A tryptophan sits among the aromatic side chains of this site on the Antitoxin SocA-like Panacea domain-containing protein from Cyanobacteriota, with a glutamate-rich helix alongside. Our starting design, a 94-residue minibinder with three helices, lays its first helix across that surface.

Target sequence: MKNALDIARYFLCRLDREAGDTISHLKLQKLVYYAQAWSLIFRNKPFFPQDIEAWVSGPIVRDVWDEYKIYQDRDIPPPSDFDSEFTEDELEVLEEVWHTYGELSAKYLRDLVCSEKPWLNARHGLDLAAQSTNVISHDDMKSYYANFVEA

Starting binder: HGYSTDGLENWTAFQLYFRTSLLLHLANEITLQLGDEDAKEQFEDLKEVFEEAVKIYKEAIASDDEEYEKIKEELEEVAKEIIKMIEELDKALQ

The two are predicted to dock like this:
């Protein structure tokens, strides 16, 4: 099992910076969220042990927030050292998350995730502007995303 | 962007199936954002093609080595069609 920071660093290194592409902290969090979601579906196990919390801004992993909050909404630079090794099944999840969501804007991804049941259910009917750190359950993620595995 | 079909012949049947599942998720979300009847119809067409991909994938994992490659080529073609269909949905959103 990996640390959520390993997944975050994967995406920061994967970004094509020579093409001028950038990545904000909130976009990074959405990619980390989808990596967990699809790991639960296609690997039948979590990618990382950290909880994902249903903040007003969307799903947040606290350790990723603590590491990258200093950049606010600016581009996050590539990590200075990155030596995490991923298994073939882990890389499959990371690459498909990147190919599917990686070019979508942070705003689009926030609107996407915040319209889906796992985030909504963790909000327990709280007002959309209400602060919350309620945990998004793995069971809710499995139930929702399983709908896209078999028609 | 994420809609390239380059190198699909090097993918396993599982990787092709995985790709189509995530594309179905994205297509569903694009359809909800568009909200019109044309988008809903296109999504239903995409779902039918995805159902075909699932059937072909199940045949591939049940096949012997010789049949596997022939069945995987069918899955490649269906995956390419799904990629094309989601590109059209995404263009409508732009």
């Amino acid at each position: 099992m990996k640390n959520a920071l390993d997944i975050a660093r994967y995406f920061l290194c994967r970004l094509d910076r020579e093409a001028g592409d950038t990545i904000s902290h909130l976009k990074l969090q959405k990619l980390v969220y989808y990596a967990q979601a699809w790991s639960l579906i296609f690997r039948n196990k979590p990618f990382f042990p950290q909880d994902i919390e249903a903040w007003v801004s969307g799903p947040i992993v606290r350790d990723v927030w603590d590491e990258y909050k200093i950049y606010q909404d600016r581009d996050i630079p590539p990590p200075s050292d990155f030596d995490s090794e991923f298994t073939e099944d882990e890389l499959e999840v990371l690459e498909e998350v990147w190919h599917t969501y990686g070019e979508l804007s942070a705003k689009y991804l926030r609107d996407l995730v915040c319209s889906e049941k796992p985030w909504l259910n963790a909000r327990h009917g709280l007002d959309l502007a209400a602060q919350s750190t309620n945990v998004i359950s793995h069971d809710d993620m499995k139930s929702y995303y399983a709908n896209f595995v078999e028609a | 962007h994420g809609y390239s079909t380059d190198g699909l012949e090097n993918w396993t049947a599982f990787q092709l199936y995985f790709r189509t599942s995530l594309l179905l998720h994205l297509a569903n979300e694009i359809t909800l954002q568009l909200g019109d009847e044309d988008a809903k119809e296109q999504f239903e067409d995409l779902k039918e093609v995805f159902e075909e991909a699932v059937k072909i994938y199940k045949e591939a994992i049940a096949s012997d080595d010789e049949e596997y490659e022939k069945i995987k080529e069918e899955l490649e073609e269906v995956a390419k069609e799904i990629i094309k269909m989601i590109e059209e949905l995404d263009k409508a959103l732009q």

Every structure and binding outcome here comes from prediction, not measurement. The tryptophan is the target's W38, and the site stretches from target E92 and E96 to Y108 and the tail around F148. Mutations are always in the binder, and each round is compared with the baseline, the best design so far.

## Round 1: H1S and G2K

At the binder's N-terminus, H1 hydrogen-bonds to target E103, while G2 grazes target H99 and E103. What do serine and lysine do here?

Result: The modelled interaction gets much stronger, and both mutations enter the baseline. S1 makes a backbone hydrogen bond to target H99, and K2 brushes target E103 and its neighbours. Positive charge may suit this acidic edge, though the two mutations share the credit.

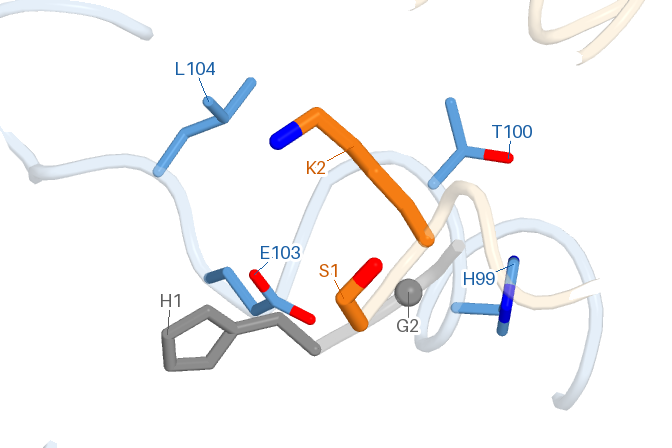
H1S and G2K near target H99 and E103, with old side chains gray, new ones orange and target residues blue. In every panel, a dashed line is a polar contact in that particular model; the text follows the consensus of the predictions, so the two can differ.

## Round 2: F18I

In helix 1, F18 rests against target W38, F42, E92, V93 and E96. How does isoleucine compare?

Result: It ranks far worse. I18 keeps only target F42 and E96, suggesting that in this version of the binder the smaller side chain leaves the patch underfilled.

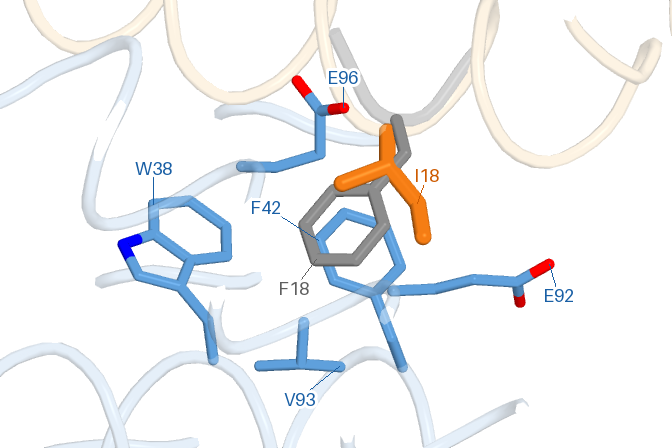
F18I beside target W38, F42, V93 and E96.

## Round 3: K47W

K47, in helix 2, just reaches the target's last residue, A151. What if it becomes tryptophan?

Result: The variant comes out behind in the prediction. W47 only skims target N147, E150 and A151, so its large ring probably stays mostly exposed.

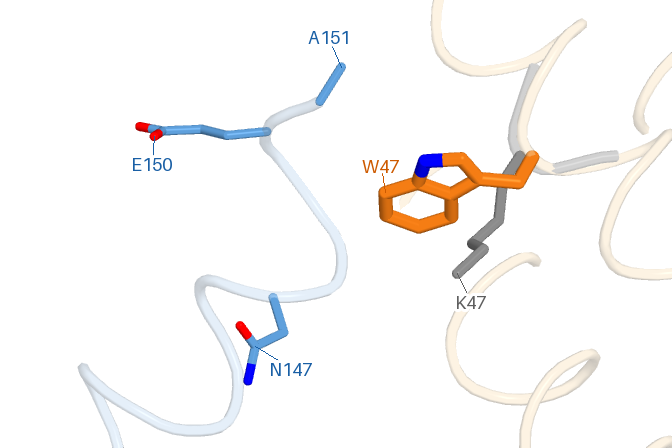
K47W near target N147, E150 and A151.

## Round 4: R19Y, L24F and Q33D

Along helix 1, R19 forms a salt bridge with target E96 and a hydrogen bond with target H99. L24 meets target F148, and Q33 hydrogen-bonds to target Y108. What happens when all three change?

Result: The design is much less likely to bind, by the model, and has no reliable placement. Losing arginine's charge is one plausible cause, but the effects cannot be separated.

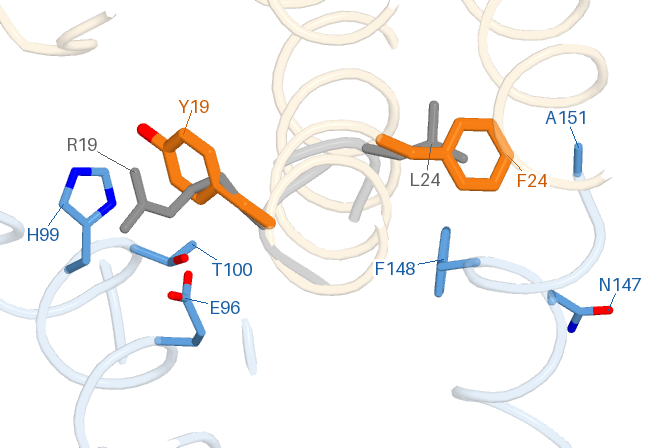
R19Y and L24F laid onto the earlier pose, near target E96, H99 and F148.

## Round 5: R19P and L24V

What if R19, the partner of target E96, becomes proline, while L24, against target F148, becomes valine?

Result: The pair ranks far worse, with no dependable binding geometry. Proline removes the charge and tends to break helices, making it the likelier culprit, although valine may contribute.

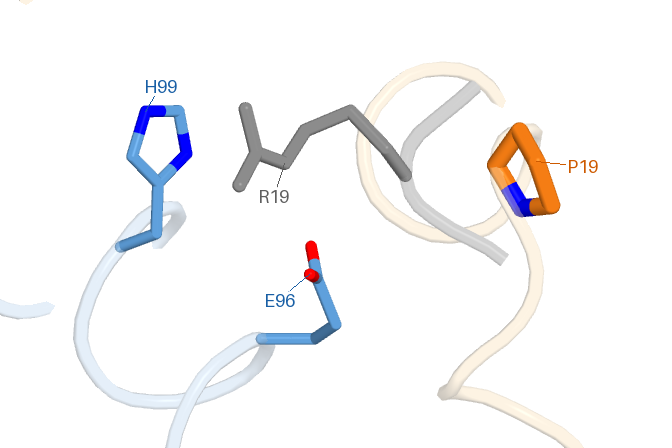
R19P overlaid on the earlier pose beside target E96 and H99.

## Round 6: E29F

E29, late in helix 1, lies against target Y108 and L112. How does phenylalanine fare there?

Result: It comes out ahead in the prediction and is carried forward. F29 keeps both contacts and adds target D111. A nonpolar ring probably suits the tyrosine and leucine better than a carboxylate does.

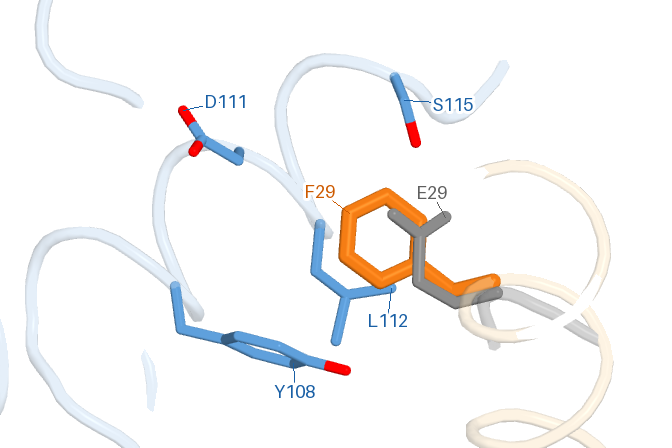
E29F with target Y108, D111 and L112.

## Round 7: E51K

E51, in helix 2, has no consistent contact with the target. Does reversing its charge matter?

Result: The ranking is essentially unchanged, so the baseline stays. K51 reaches target A151, apparently too small a contact to make a difference.

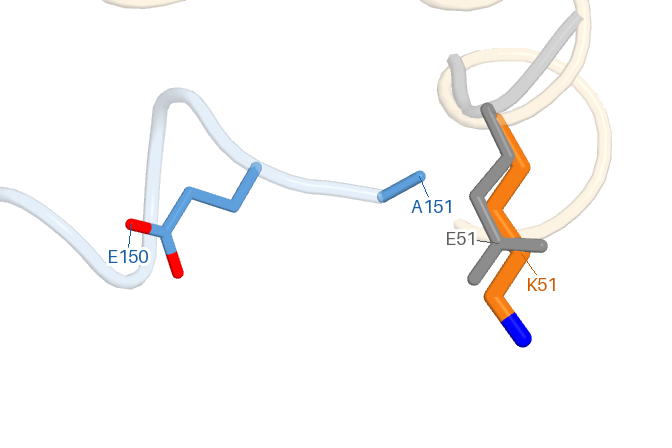
E51K near target E150 and A151.

## Round 8: K2S

In the current baseline, K2 forms a salt bridge with target E103 and a backbone hydrogen bond with target H99. What does serine change?

Result: The modelled interaction gets weaker. S2 hydrogen-bonds to the backbone of target H99, but the salt bridge disappears, which suggests that lysine's charge is useful.

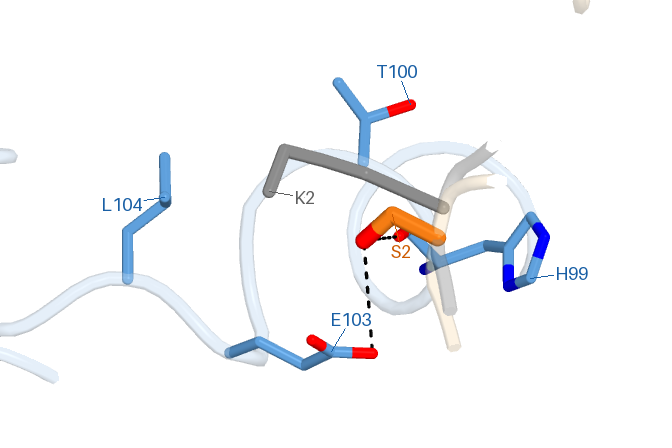
K2S beside target H99 and E103.

## Round 9: S21E and L26A

Midway along helix 1, S21 lightly touches target F42, F148 and V149, and L26 leans on target Y108. What follows from glutamate and alanine?

Result: The variant falls far behind, and the prediction cannot place it with confidence. A charge among nonpolar neighbours could be costly, as could trimming the leucine.

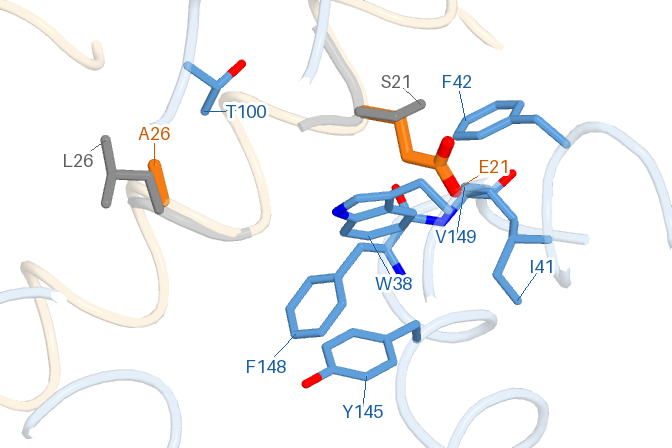
S21E and L26A laid onto the earlier pose, with target F42, T100 and F148.

## Round 10: H25R

H25, in helix 1, nestles among target Y34, W38, Y145 and F148 and hydrogen-bonds to target Y101 and E116. Can arginine take its place?

Result: By the model, binding is far less likely, and no clear pose emerges. Arginine could pair with glutamate, but is probably too long for a pocket that accommodates a compact ring.

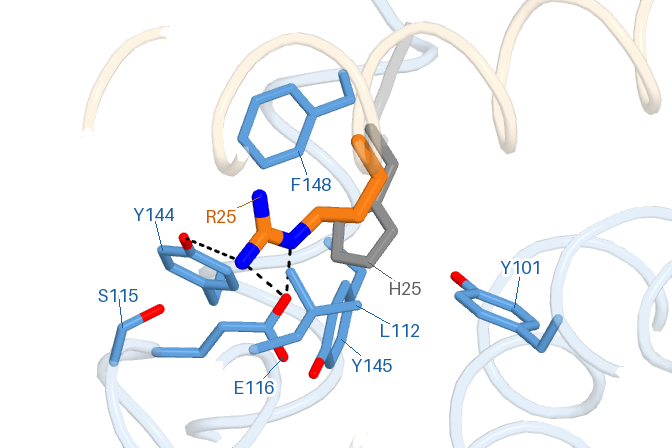
H25R among target Y101, E116, Y145 and F148.

## Round 11: L22S, F29Y and F50W

In helix 1, L22 contacts target W38, F42, E96 and T100, and F29 covers target Y108, D111 and L112. From helix 2, F50 meets target F148 and V149. How do more polar replacements perform?

Result: They rank about level with the baseline and are not kept. S22 hydrogen-bonds to target E96 and T100, Y29 retains its neighbours, and W50 extends to target E150 and A151. These additions may offset the lost leucine bulk.

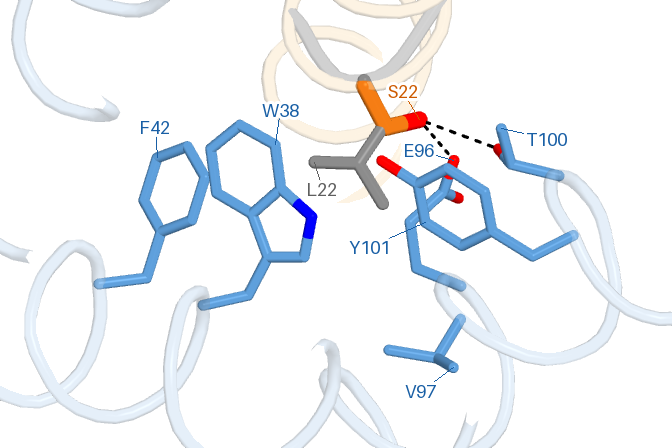
L22S with target W38, E96 and T100.

## Round 12: F18I and E51K

F18 still occupies the patch around target W38 and F42, and E51 has no regular partner. What do these two earlier mutations do together?

Result: The prediction is roughly a tie, leaving the baseline alone. I18 loses target W38 and V93, while K51 reaches target A151. Binder W11, Q15 and L22 also gain contacts, perhaps compensating. The baseline has changed since round 2, so E51K cannot simply be credited with a rescue.

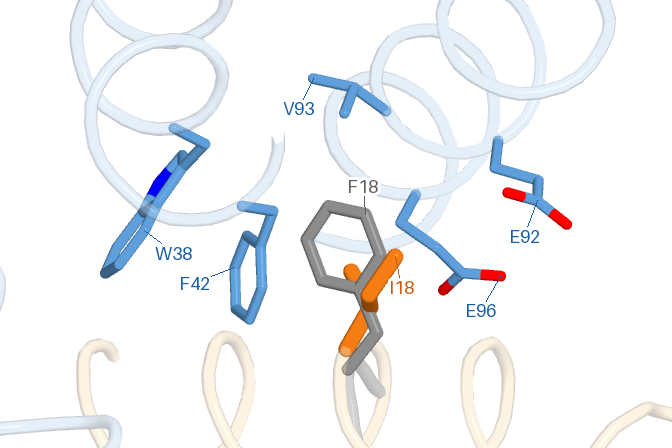
F18I near target F42, E92 and E96.

## Round 13: S21F, L24V and I30M

On helix 1, S21 grazes target F42, F148 and V149, L24 sits against target F148, and I30 brushes target Y108. What comes of redistributing their bulk?

Result: The design ranks worse. F21 reaches target W38, F42 and F148, but V24 and M30 make only glancing contact, and Y17 loses its hydrogen bond to target V149. The new ring may crowd its neighbours, or valine may be too short.

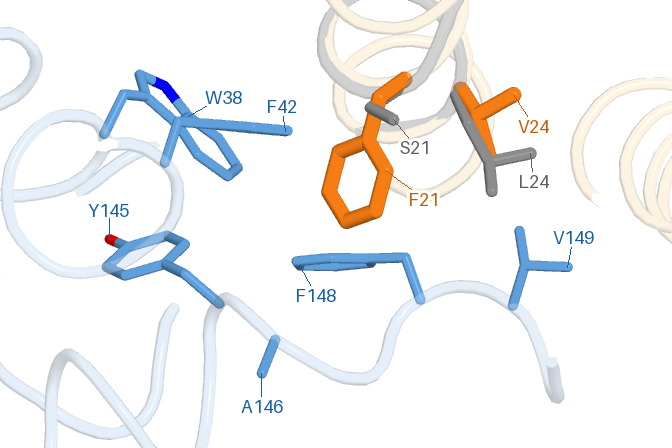
S21F and L24V beside target W38, F42 and F148.

## Round 14: Q15I and L22P

Q15, early in helix 1, skims target E92, while L22 lies over target W38. How do isoleucine and proline fare?

Result: They come out far behind in the prediction, with no trustworthy pose. A mid-helix proline probably distorts the main binding surface, though Q15I is not tested alone.

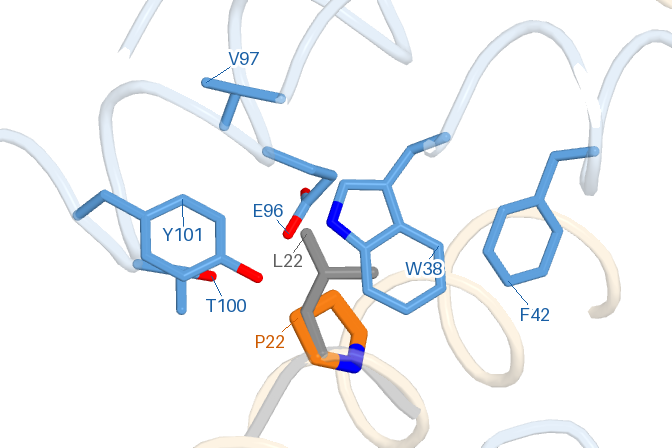
L22P overlaid on the earlier pose near target W38, E96 and T100.

## Round 15: K2S, L22M and I71V

K2 pairs with target E103, L22 covers target W38 and F42, and I71 in helix 3 has no lasting target contact. What is the effect of changing all three?

Result: The modelled interaction gets much weaker. S2 loses the salt bridge, M22 trades target F42 for V97 and Y101, and V71 stays off the interface. Round 8 suggests that K2S explains part of the drop.

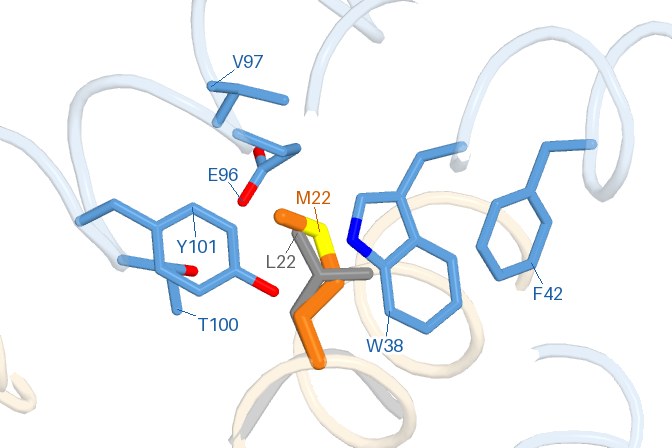
L22M among target W38, F42, V97 and Y101.

## Round 16: W11I, F18I and E51K

W11, in the loop before helix 1, lacks a steady target partner, as does E51, while F18 contacts the patch around target F42. What if W11I joins the pair from round 12?

Result: The design ranks better, and all three mutations join the baseline. I11 grazes target E96, I18 meets target F42, E92, V93 and E96, and K51 touches target A151. Only W11I distinguishes this variant from round 12, so it appears to help in this combination. A smaller side chain may let the loop settle, consistent with a new hydrogen bond from binder T12 to target E92.

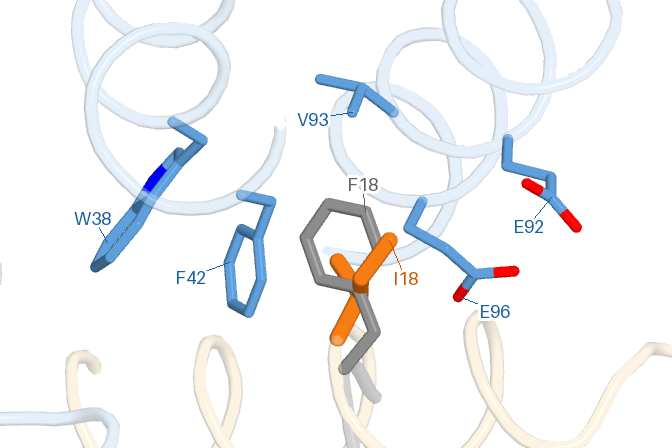
F18I with target F42, E92, V93 and E96.

## Round 17: F14L, Y17E and R19K

In helix 1, F14 and Y17 both press against target F42, and Y17 hydrogen-bonds to the backbone of target V149. R19 contacts target E96 and H99. How do leucine, glutamate and lysine compare?

Result: The model makes binding much less likely. L14 loses target F42, E17 loses the hydrogen bond, and K19 keeps the salt bridge but lets go of target H99. Removing two aromatic rings plausibly matters, though no single mutation is isolated.

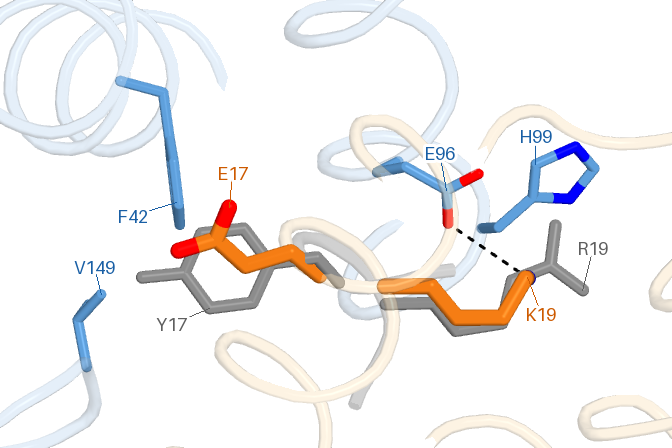
Y17E and R19K near target F42, E96, H99 and V149.

## What this target wants

The best design is the round 16 variant, which ranks far better than the start and has a confidently predicted interface. It carries H1S, G2K, W11I, F18I, E29F and E51K.

Final binder: SKYSTDGLENITAFQLYIRTSLLLHLANFITLQLGDEDAKEQFEDLKEVFKEAVKIYKEAIASDDEEYEKIKEELEEVAKEIIKMIEELDKALQ

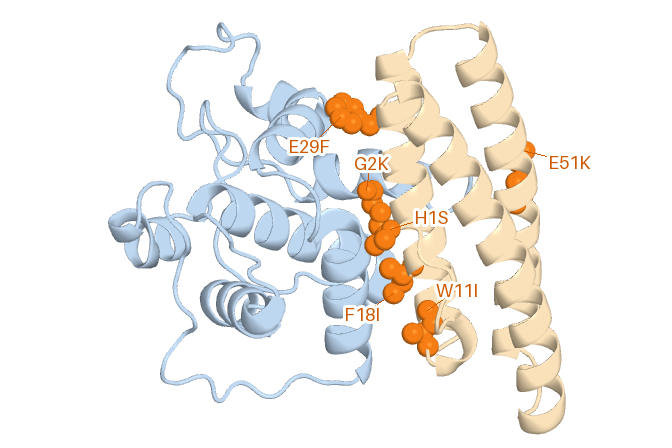
The final complex, with the target pale blue, the binder pale orange and side chains changed from the start as orange spheres.

The predictions favor an unbroken helix with a largely nonpolar face. At its centre, binder H25 supplies a compact ring that hydrogen-bonds to target Y101 and E116. L22 covers target W38, although serine is tolerated there in one combination. Aromatic side chains appear to suit both ends, with F14 and Y17 against target F42 and F29 against target Y108 and L112. L24 and F50 cover target F148. Position 18 is hydrophobic in every variant, and whether isoleucine serves depends on the surrounding sequence.

Along the acidic edge, the predictions favor positive charge, with K2 near target E103 and R19 near target E96. In the final combination they also prefer isoleucine to tryptophan at binder position 11.

The clearest mutations to avoid are H25R, K2S and K47W, each of which ranks worse alone. Prolines in helix 1, a charged or bulky residue at binder position 21, and replacements for L24 also look unfavorable, though that evidence comes only from combined mutations.